Changing an antibody Fv against a NifU N-terminal domain protein

The target, a NIF system FeS cluster assembly NifU N-terminal domain-containing protein from Gammaproteobacteria (possibly one domain of it): MEYWEQKPRFEIKEDGTIVSRMGTQTNCGGIASIRVRLARTTGTGITFCATQKPDWEGGKFGALVPGSAMPSSMREAVFEGAQAAYQRLGLNEGFLFELIEALVHPSDARDSKFRLAGEQAFTRWIEQQA

The starting Fv: VH: EVQLVESGGGLIQPGGSLRLSCAASGLTISESNMSWVRQAPGKGLEWVSVILHNGQISYADSVKGRFTISRDNSKNTLYLQMNSLRAEDTAVYYCARHYGPDVSWGQGTLVTVSS VL: DIQMTQSPSSLSASVGDRVTITCQASQDVQYDLNWYQQKPGKAPKLLIYDASYLHTGVPSRFSGSGSGTDFTFTISSLQPEDIATYYCQQLYSPPLTFGQGTRLEIK

Folding the sequences together gives this model.
């Protein structure tokens, strides 16, 4: 019953990818869960990309989808959140932000939660680098 | 194209029981977060209960222990079983569907609790 | 429980006026706030979700802003068909409480 609420909001996986979660399932206000990869790059700014799965067949209702298969508004919301965090933190370095996959449930998915999830992912990852 | 049609309202004495139905068309109830909201005559909206697509349920304190929300997915119908009715339960009862950001409402059914 | 307090409880305004209604939450609700319009004898209609997003088909004169505990709903230029009662609802934590409502009249 409280399955979602038992999962951490921010988690670095063994393979170095990051999971970022926002919202609760008890509220109708929406949830977001994303898995991303972050890395330092040359230059300045964040380079955004989304993982493609050319052989992905459209998955189960409420299942994980590759980043490239998210509704475009929700994918862009993730990127906007990360960009806002970059600007708020006053950064001047280069980064790669790859959106690997997301949980996009038709009933529970919200642009606002994906924006917060992207912001959290970048902010918390930067904090781990200090 | 989404339609929600409430039924089952009527006049009932205090202490009685009544079951409201909300028949859905153009949507699948099992994939939606479904709620009951009531409005006493001349008053504001009051949230009553929700059943989430994952089966989790919540109630307003004023109805806990007396009201039971449920659904029958094979009939695509949401229910509200109301027991131990009181005069302050008098209201128009709406069902509402939350799906993504959208909220769709039925037309409401009137429940009057009076001697 | 999270209480939602709307202000004002009623107001009169002229066609063309800018109308502002506020909603204050007793606890942080992030952006989890909807605004509804309800005309007499009818079901509520969603206008704004997630504090600031316009629902499909809603005229652009309607807007919302705010986060956390303080939220504002604005009609930039009041029209005769905007006579209604307006409600906020928080969707952060059950019970998913509504504000008391704001009755808007033309005068």
């Amino acid at each position: 019953m409280e399955y979602w609420e038992q999962k951490p909001r921010f988690e670095i996986k063994e393979d170095g990818t990051i999971v970022s979660r926002m919202g609760t399932q008890t509220n109708c206000g929406g949830i977001a869960s994303i898995r991303v990869r972050l890395a330092r790059t040359t230059g300045t700014g964040i380079t955004f990309c989304a993982t493609q799965k050319p052989d992905w067949e459209g998955g189960k209702f409420g299942a994980l989808v590759p980043g490239s298969a998210m509704p475009s508004s929700m994918r862009e919301a993730v990127f906007e959140g990360a960009q806002a965090a970059y600007q708020r933190l006053g950064l001047n370095e280069g980064f790669l932000f790859e959106l690997i996959e997301a949980l996009v449930h038709p009933s529970d998915a919200r642009d606002s939660k994906f924006r917060l999830a992207g912001e959290q992912a970048f902010t918390r990852w930067i904090e781990q680098q200090a | 194209e989404v339609q929600l049609v409430e039924s089952g309202g009527g006049l009932i004495q205090p202490g009685g029981s009544l079951r409201l139905s909300c028949a859905a068309s153009g949507l699948t109830i099992s994939e939606s977060n479904m709620s009951w909201v009531r409005q006493a005559p001349g008053k504001g909206l009051e949230w009553v209960s929700v059943i989430l697509h994952n089966g989790q349920i919540s109630y307003a304190d004023s109805v806990k222990g007396r009201f039971t929300i449920s659904r029958d997915n094979s009939k695509n119908t949401l229910y509200l079983q109301m027991n131990s009715l009181r005069a302050e339960d008098t209201a128009v009862y709406y069902c509402a569907r939350h799906y993504g950001p959208d909220v769709s409402w039925g037309q409401g059914t009137l429940v009057t609790v009076s001697s | 429980d999270i209480q939602m307090t709307q202000s004002p409880s009623s107001l009169s305004a002229s066609v063309g006026d800018r109308v502002t209604i506020t909603c204050q939450a007793s606890q942080d609700v992030q952006y989890d706030l909807n605004w509804y319009q309800q005309k007499p004898g009818k079901a509520p209609k969603l206008l704004i979700y997630d504090a600031s997003y316009l629902h499909t088909g809603v005229p652009s004169r309607f807007s919302g802003s705010g986060s956390g505990t303080d939220f504002t709903f604005t009609i930039s230029s009041l029209q005769p068909e905007d006579i209604a009662t307006y409600y906020c609802q928080q969707l952060y934590s059950p019970p998913l409480t509504f504000g008391q409502g704001t009755r808007l009249e033309i005068k």

Numbering is sequential along each chain; binder residues are marked VH or VL, and unmarked residues are the target's. The starting Fv meets two target loops, Thr26 to Gly29 and His105 to Arg110, and a helix bearing Ser112, Lys113, Arg115 and Leu116. All structures and binding effects here are predictions, not measurements.

1. The first variant changes VL Leu91 to Met and VL Tyr92 to Arg. The leucine rests against Cys28, and the two backbones hydrogen-bond to Gly29 and Asn27, respectively. For this variant, predicted affinity declines, so the starting design remains the running best. The new residues keep those contacts, but VH His53 loses a hydrogen bond to Asp108, which may contribute.

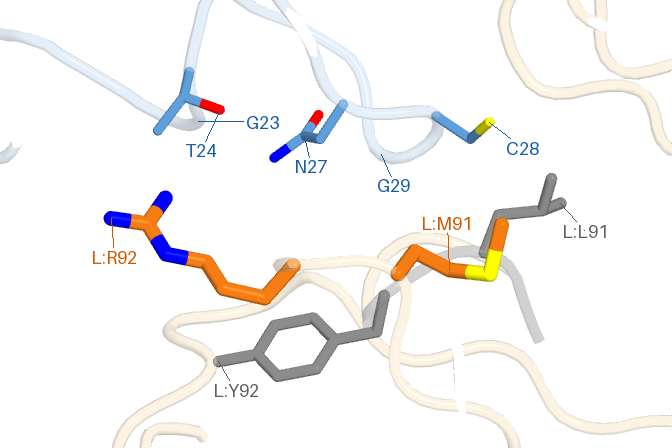
VL Leu91 to Met and VL Tyr92 to Arg near Asn27, Cys28 and Gly29, with old side chains gray, new ones orange and target residues blue. Each close-up shows one of several predicted models, with close polar atoms joined by dashes; the text counts only contacts that most of the models share.

2. Next come VL Tyr31 to Leu and VL Asp50 to Glu. The tyrosine lies against Leu116, while the aspartate forms a salt bridge with Arg110 and a hydrogen bond with Ser112. By the model's reckoning, this variant is a far weaker binder than the running best. No reliable bound structure emerges. Glutamate keeps the charge, so its extra length or the missing aromatic ring may be responsible.

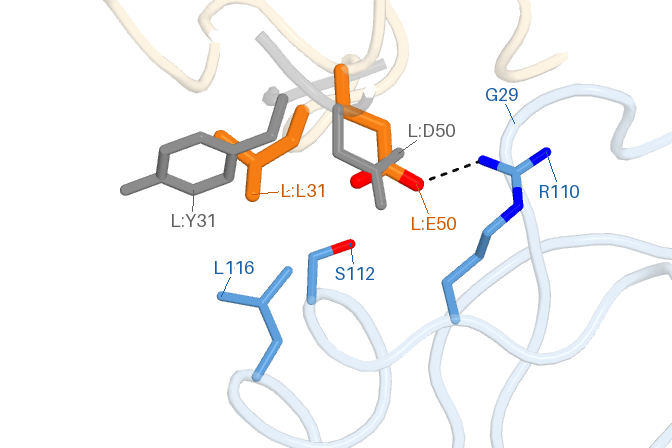
VL Asp50 to Glu and VL Tyr31 to Leu, with Arg110, Ser112 and Leu116.

3. VH Pro101 to Asp and VL Pro94 to Tyr replace prolines that touch Arg110 and Thr26, respectively. Given these changes, predicted binding drops. Both contacts survive, and the tyrosine adds a hydrogen bond to the Thr26 backbone. The contacts do not explain the loss, though removing proline can loosen a loop.

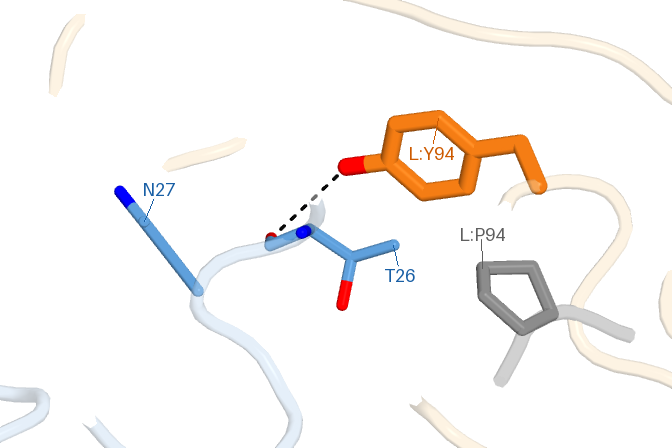
VL Pro94 to Tyr beside Thr26 and Asn27.

4. This variant pairs VH Glu31 to Leu with VL Asp32 to Gln. The glutamate's backbone hydrogen-bonds to Ser107, and the aspartate makes a salt bridge with Lys113. Computed affinity declines sharply, and the Fv cannot be placed with confidence. A plausible cause is that neutral glutamine cannot balance the lysine's charge.

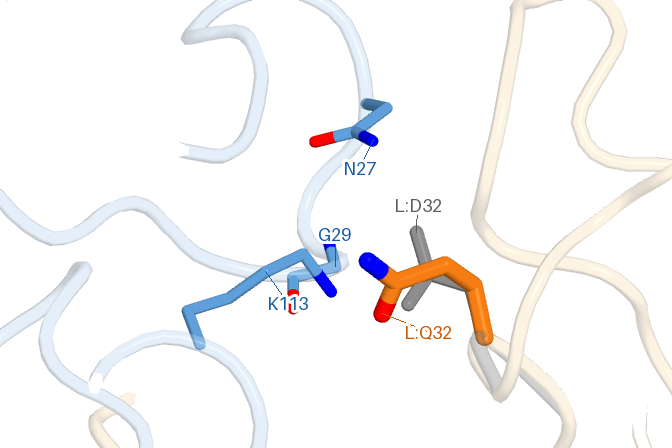
VL Asp32 to Gln, overlaid on the earlier design's pose, near Asn27, Gly29 and Lys113.

5. VL Asp32 to Tyr again alters the partner of Lys113, while VL Leu96 to Asn replaces a side chain touching Cys28. The model rates this variant much weaker than the running best, and its bound position is uncertain. Losing the negative charge and putting a polar amide beside the cysteine could both be costly.

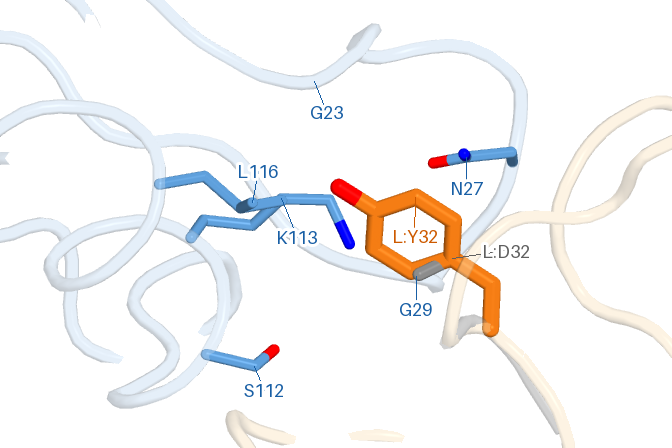
VL Asp32 to Tyr, overlaid on the earlier design's pose, near Gly29, Lys113 and Leu116.

6. VH Gly100 to Trp now accompanies VL Leu96 to Asn. The glycine's backbone hydrogen-bonds to Pro106, Ser107 and Arg110; the leucine touches Cys28. Predicted binding drops steeply, with no dependable structure to inspect. A backbone so close to the target may leave no room for tryptophan, although the asparagine could share the blame.

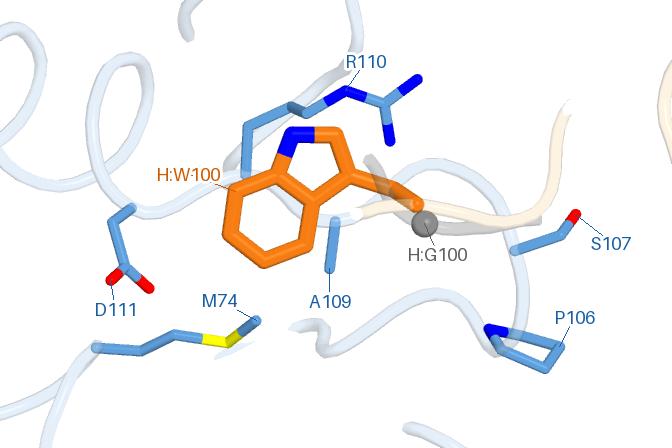
VH Gly100 to Trp among Pro106, Ser107 and Arg110.

7. VH Gly100 to Asn and VL Asp32 to Arg alter the same backbone-bonded glycine and the acid paired with Lys113. For this variant, modelled affinity declines greatly, and the contacts cannot be assigned. Arginine probably repels the lysine, and even a modest side chain may disturb the glycine's loop.

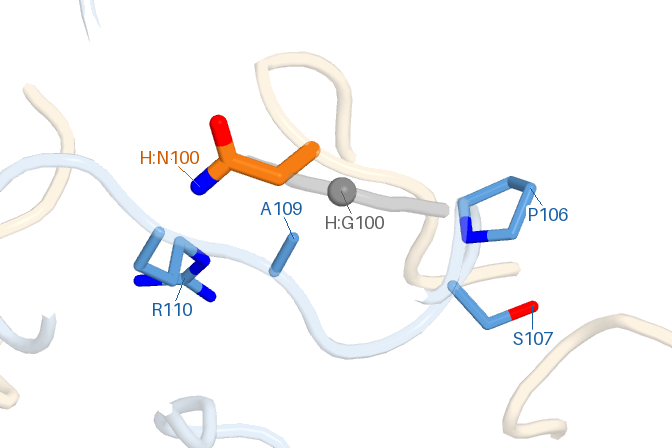
VH Gly100 to Asn, overlaid on the earlier design's pose, near Pro106, Ser107 and Arg110.

8. The next changes are VH His98 to Tyr and VL Pro94 to Asn, at residues resting on Cys28 and Thr26, respectively. By the model's reckoning, this variant is a stronger binder, and it becomes the running best. The tyrosine stays against Cys28, while the asparagine only grazes Thr26. The larger ring may cover the cysteine better, but neither change is tested alone.

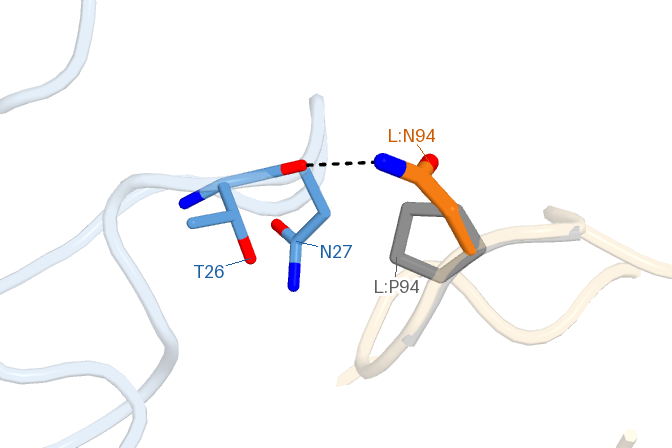
VL Pro94 to Asn near Thr26 and Asn27, with the old binder overlaid on the new pose.

9. VH Asn33 to His comes with VL Tyr53 to Phe. The asparagine touches Cys28 and hydrogen-bonds to Asp108; the tyrosine currently lies against Ser112. Predicted binding rises, and both changes are carried forward. Histidine keeps both contacts and also meets Asn27, hydrogen-bonding to its backbone, while phenylalanine spreads across Ser112, Arg115 and Leu116. The broader packing seems to outweigh the Ser107 contacts lost by VH Tyr99 and VH Gly100.

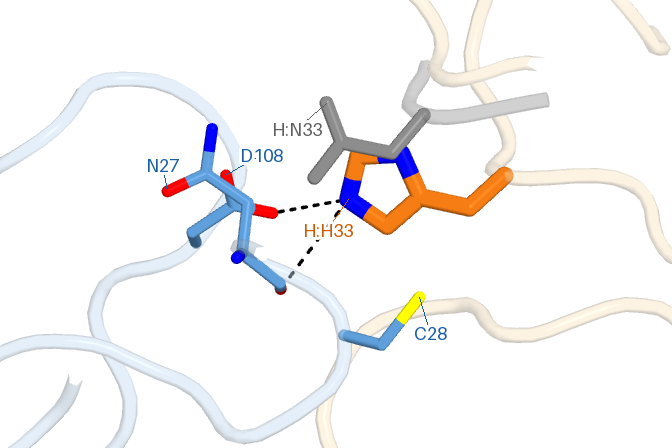
VH Asn33 to His with Asn27, Cys28 and Asp108.

10. This variant combines VL Tyr31 to Leu and VL Ser93 to Tyr. The original tyrosine now spans Met22 and Leu116, and the serine brushes Thr26. Computed affinity declines sharply. Leucine reaches only Leu116, and the new tyrosine scarcely meets Gln25 and Thr26. Among other shifts, VL Asp28 and VL Gln30 lose contacts with Arg9, suggesting that the ring at VL position 31 helps seat this loop.

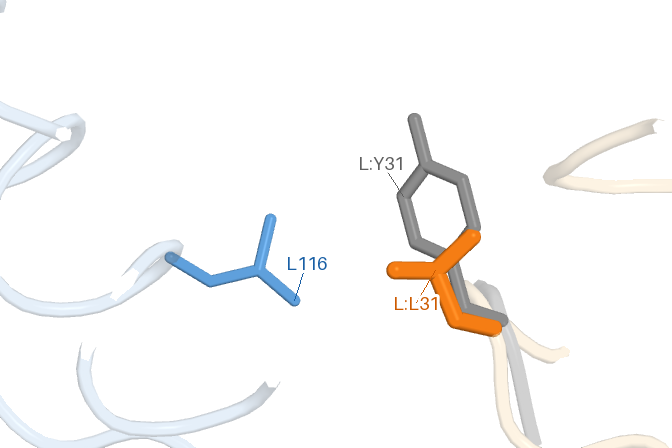
VL Tyr31 to Leu beside Leu116, with the old binder overlaid on the new pose.

11. VH Gly100 to Asp and VH Pro101 to Thr change two neighbours of Arg110: the glycine bonds to it through its backbone, and the proline touches it lightly. The model judges this variant far weaker than the running best. The backbone bond persists and threonine packs against Arg110, so the contacts offer no explanation. Strain in the loop is one possibility.

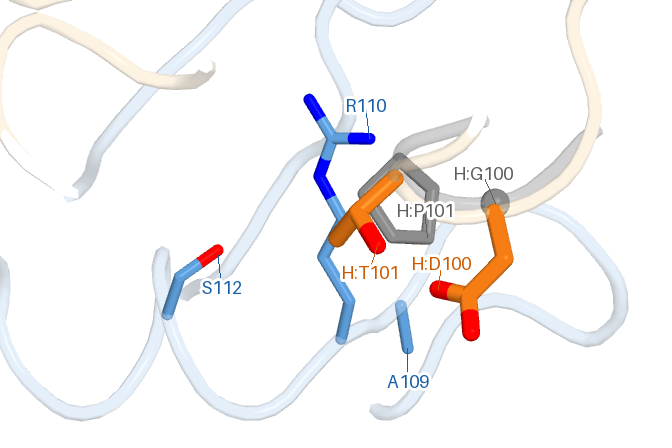
VH Gly100 to Asp and VH Pro101 to Thr near Ala109, Arg110 and Ser112.

12. VH Gly100 to Asp returns, with VL Gln30 to Asn. The glycine bonds to Arg110, while the glutamine touches Arg9 and hydrogen-bonds to the Gly23 backbone. Predicted binding drops heavily, and no trustworthy pose results. The shorter amide may fall short of Gly23, but the repeated losses make replacing the glycine a stronger suspect.

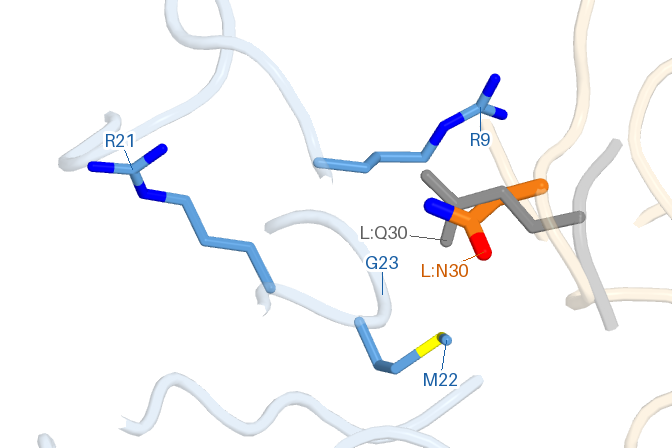
VL Gln30 to Asn with Arg9, Arg21, Met22 and Gly23.

13. VH Val50 to Arg and VH Pro101 to Ser replace residues in marginal contact with Cys28 and Arg110, respectively. For this variant, expected affinity declines. Arginine merely skims Thr26 and Cys28, and serine hardly meets Arg110. The contacts reveal little; a bulky unpaired charge or a more flexible loop might account for the result.

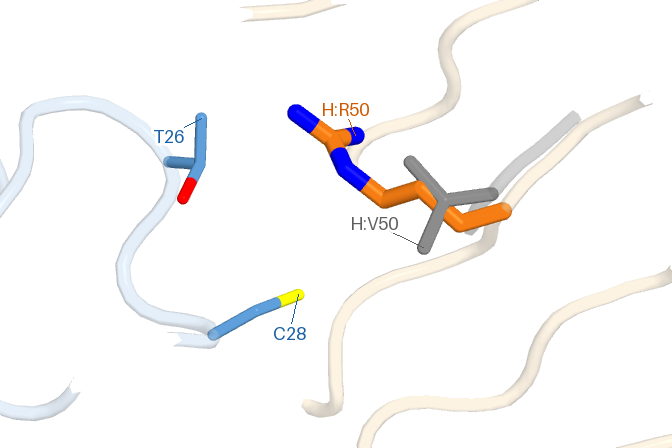
VH Val50 to Arg near Thr26 and Cys28.

14. Next are VL Tyr31 to Ala and VL Leu96 to Ile. The tyrosine covers Met22 and Leu116, and the leucine covers Thr26 and Cys28. By the model's reckoning, the variant is weaker than the running best. Alanine only brushes Lys113 and Leu116, and isoleucine keeps Thr26 but loses Cys28. Reduced hydrophobic packing probably outweighs new contacts from VH Leu52 to Asn27 and VL Leu91 to Thr24.

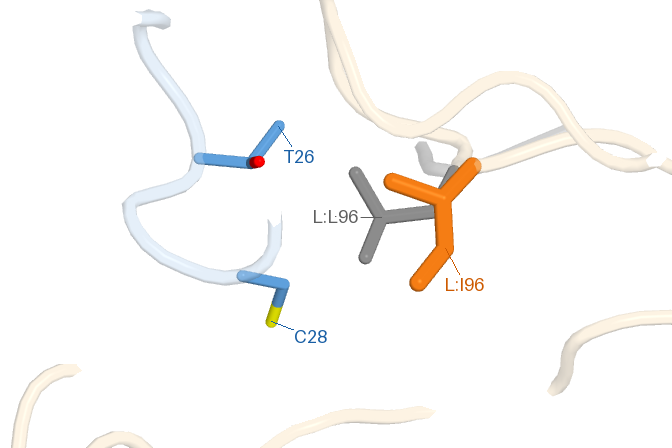
VL Leu96 to Ile beside Thr26 and Cys28.

15. VH Glu31 to Leu is paired with VL Asp28 to Trp. The glutamate by now has no stable target contact, while the aspartate forms a salt bridge with Arg9. Given these changes, predicted binding rises, and both are kept. The leucine finds no steady partner, but tryptophan lies against Arg9, and VL Gln30 gains contact with Met22 and a hydrogen bond to the Arg21 backbone. An aromatic face can suit arginine better than an exposed salt bridge does, though this pairing cannot isolate that effect.

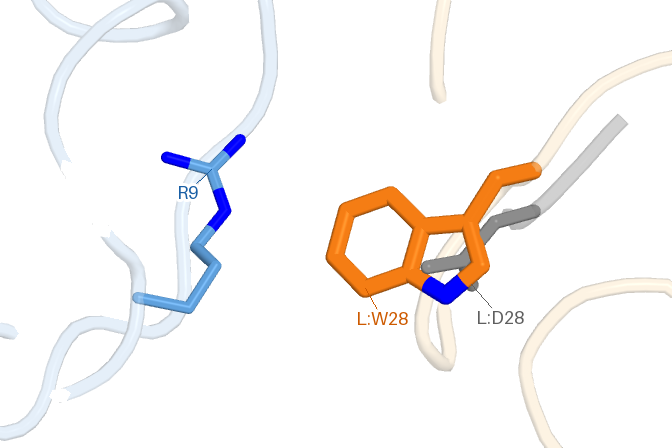
VL Asp28 to Trp beside Arg9.

16. This variant makes the changes VH Pro101 to Tyr and VL Leu91 to Thr. The proline rests on Arg110; the leucine touches Cys28 and Gly29, and its backbone bonds to Thr26. Modelled affinity declines. Tyrosine keeps the Arg110 contact and VL Asp50 gains packing there, but threonine makes only a backbone hydrogen bond with Gly29. Uncovering Cys28 is a plausible cost, as is losing the proline.

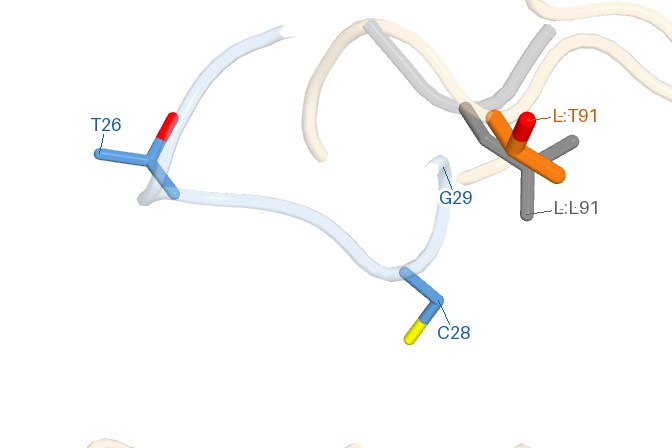
VL Leu91 to Thr with Thr26, Cys28 and Gly29.

The overall best is variant 15, which has a confidently modelled interface and is predicted to bind far better than the start. It carries VH Glu31 to Leu, VH Asn33 to His, VH His98 to Tyr, VL Asp28 to Trp, VL Tyr53 to Phe and VL Pro94 to Asn.

Its sequence: VH: EVQLVESGGGLIQPGGSLRLSCAASGLTISLSHMSWVRQAPGKGLEWVSVILHNGQISYADSVKGRFTISRDNSKNTLYLQMNSLRAEDTAVYYCARYYGPDVSWGQGTLVTVSS VL: DIQMTQSPSSLSASVGDRVTITCQASQWVQYDLNWYQQKPGKAPKLLIYDASFLHTGVPSRFSGSGSGTDFTFTISSLQPEDIATYYCQQLYSNPLTFGQGTRLEIK

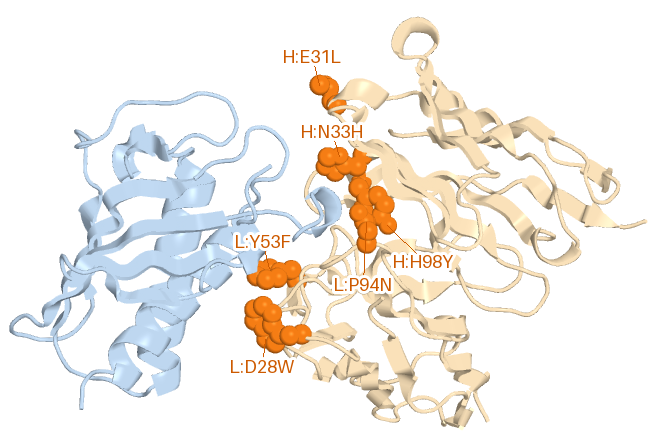
The whole final complex, with the target pale blue, the binder pale orange and side chains that differ from the start as orange spheres.

Since every change comes paired, the preferences at single positions are inferences. The predictions favor surrounding Cys28 with rings and leucines: VH His33, which also bonds to Asp108, VH Tyr98, VL Leu91 and VL Leu96. They favor the acids VL Asp32 and VL Asp50 opposite Lys113 and Arg110. Aromatic side chains suit the neighbouring surface, with VL Tyr31 on Met22 and Leu116, VL Phe53 along the helix and VL Trp28 on Arg9, while the long amide of VL Gln30 reaches the target backbone. The predictions disfavor replacing VH Gly100 or VH Pro101, removing the charge of VL Asp32, shrinking VL Tyr31 and thinning the packing around Cys28.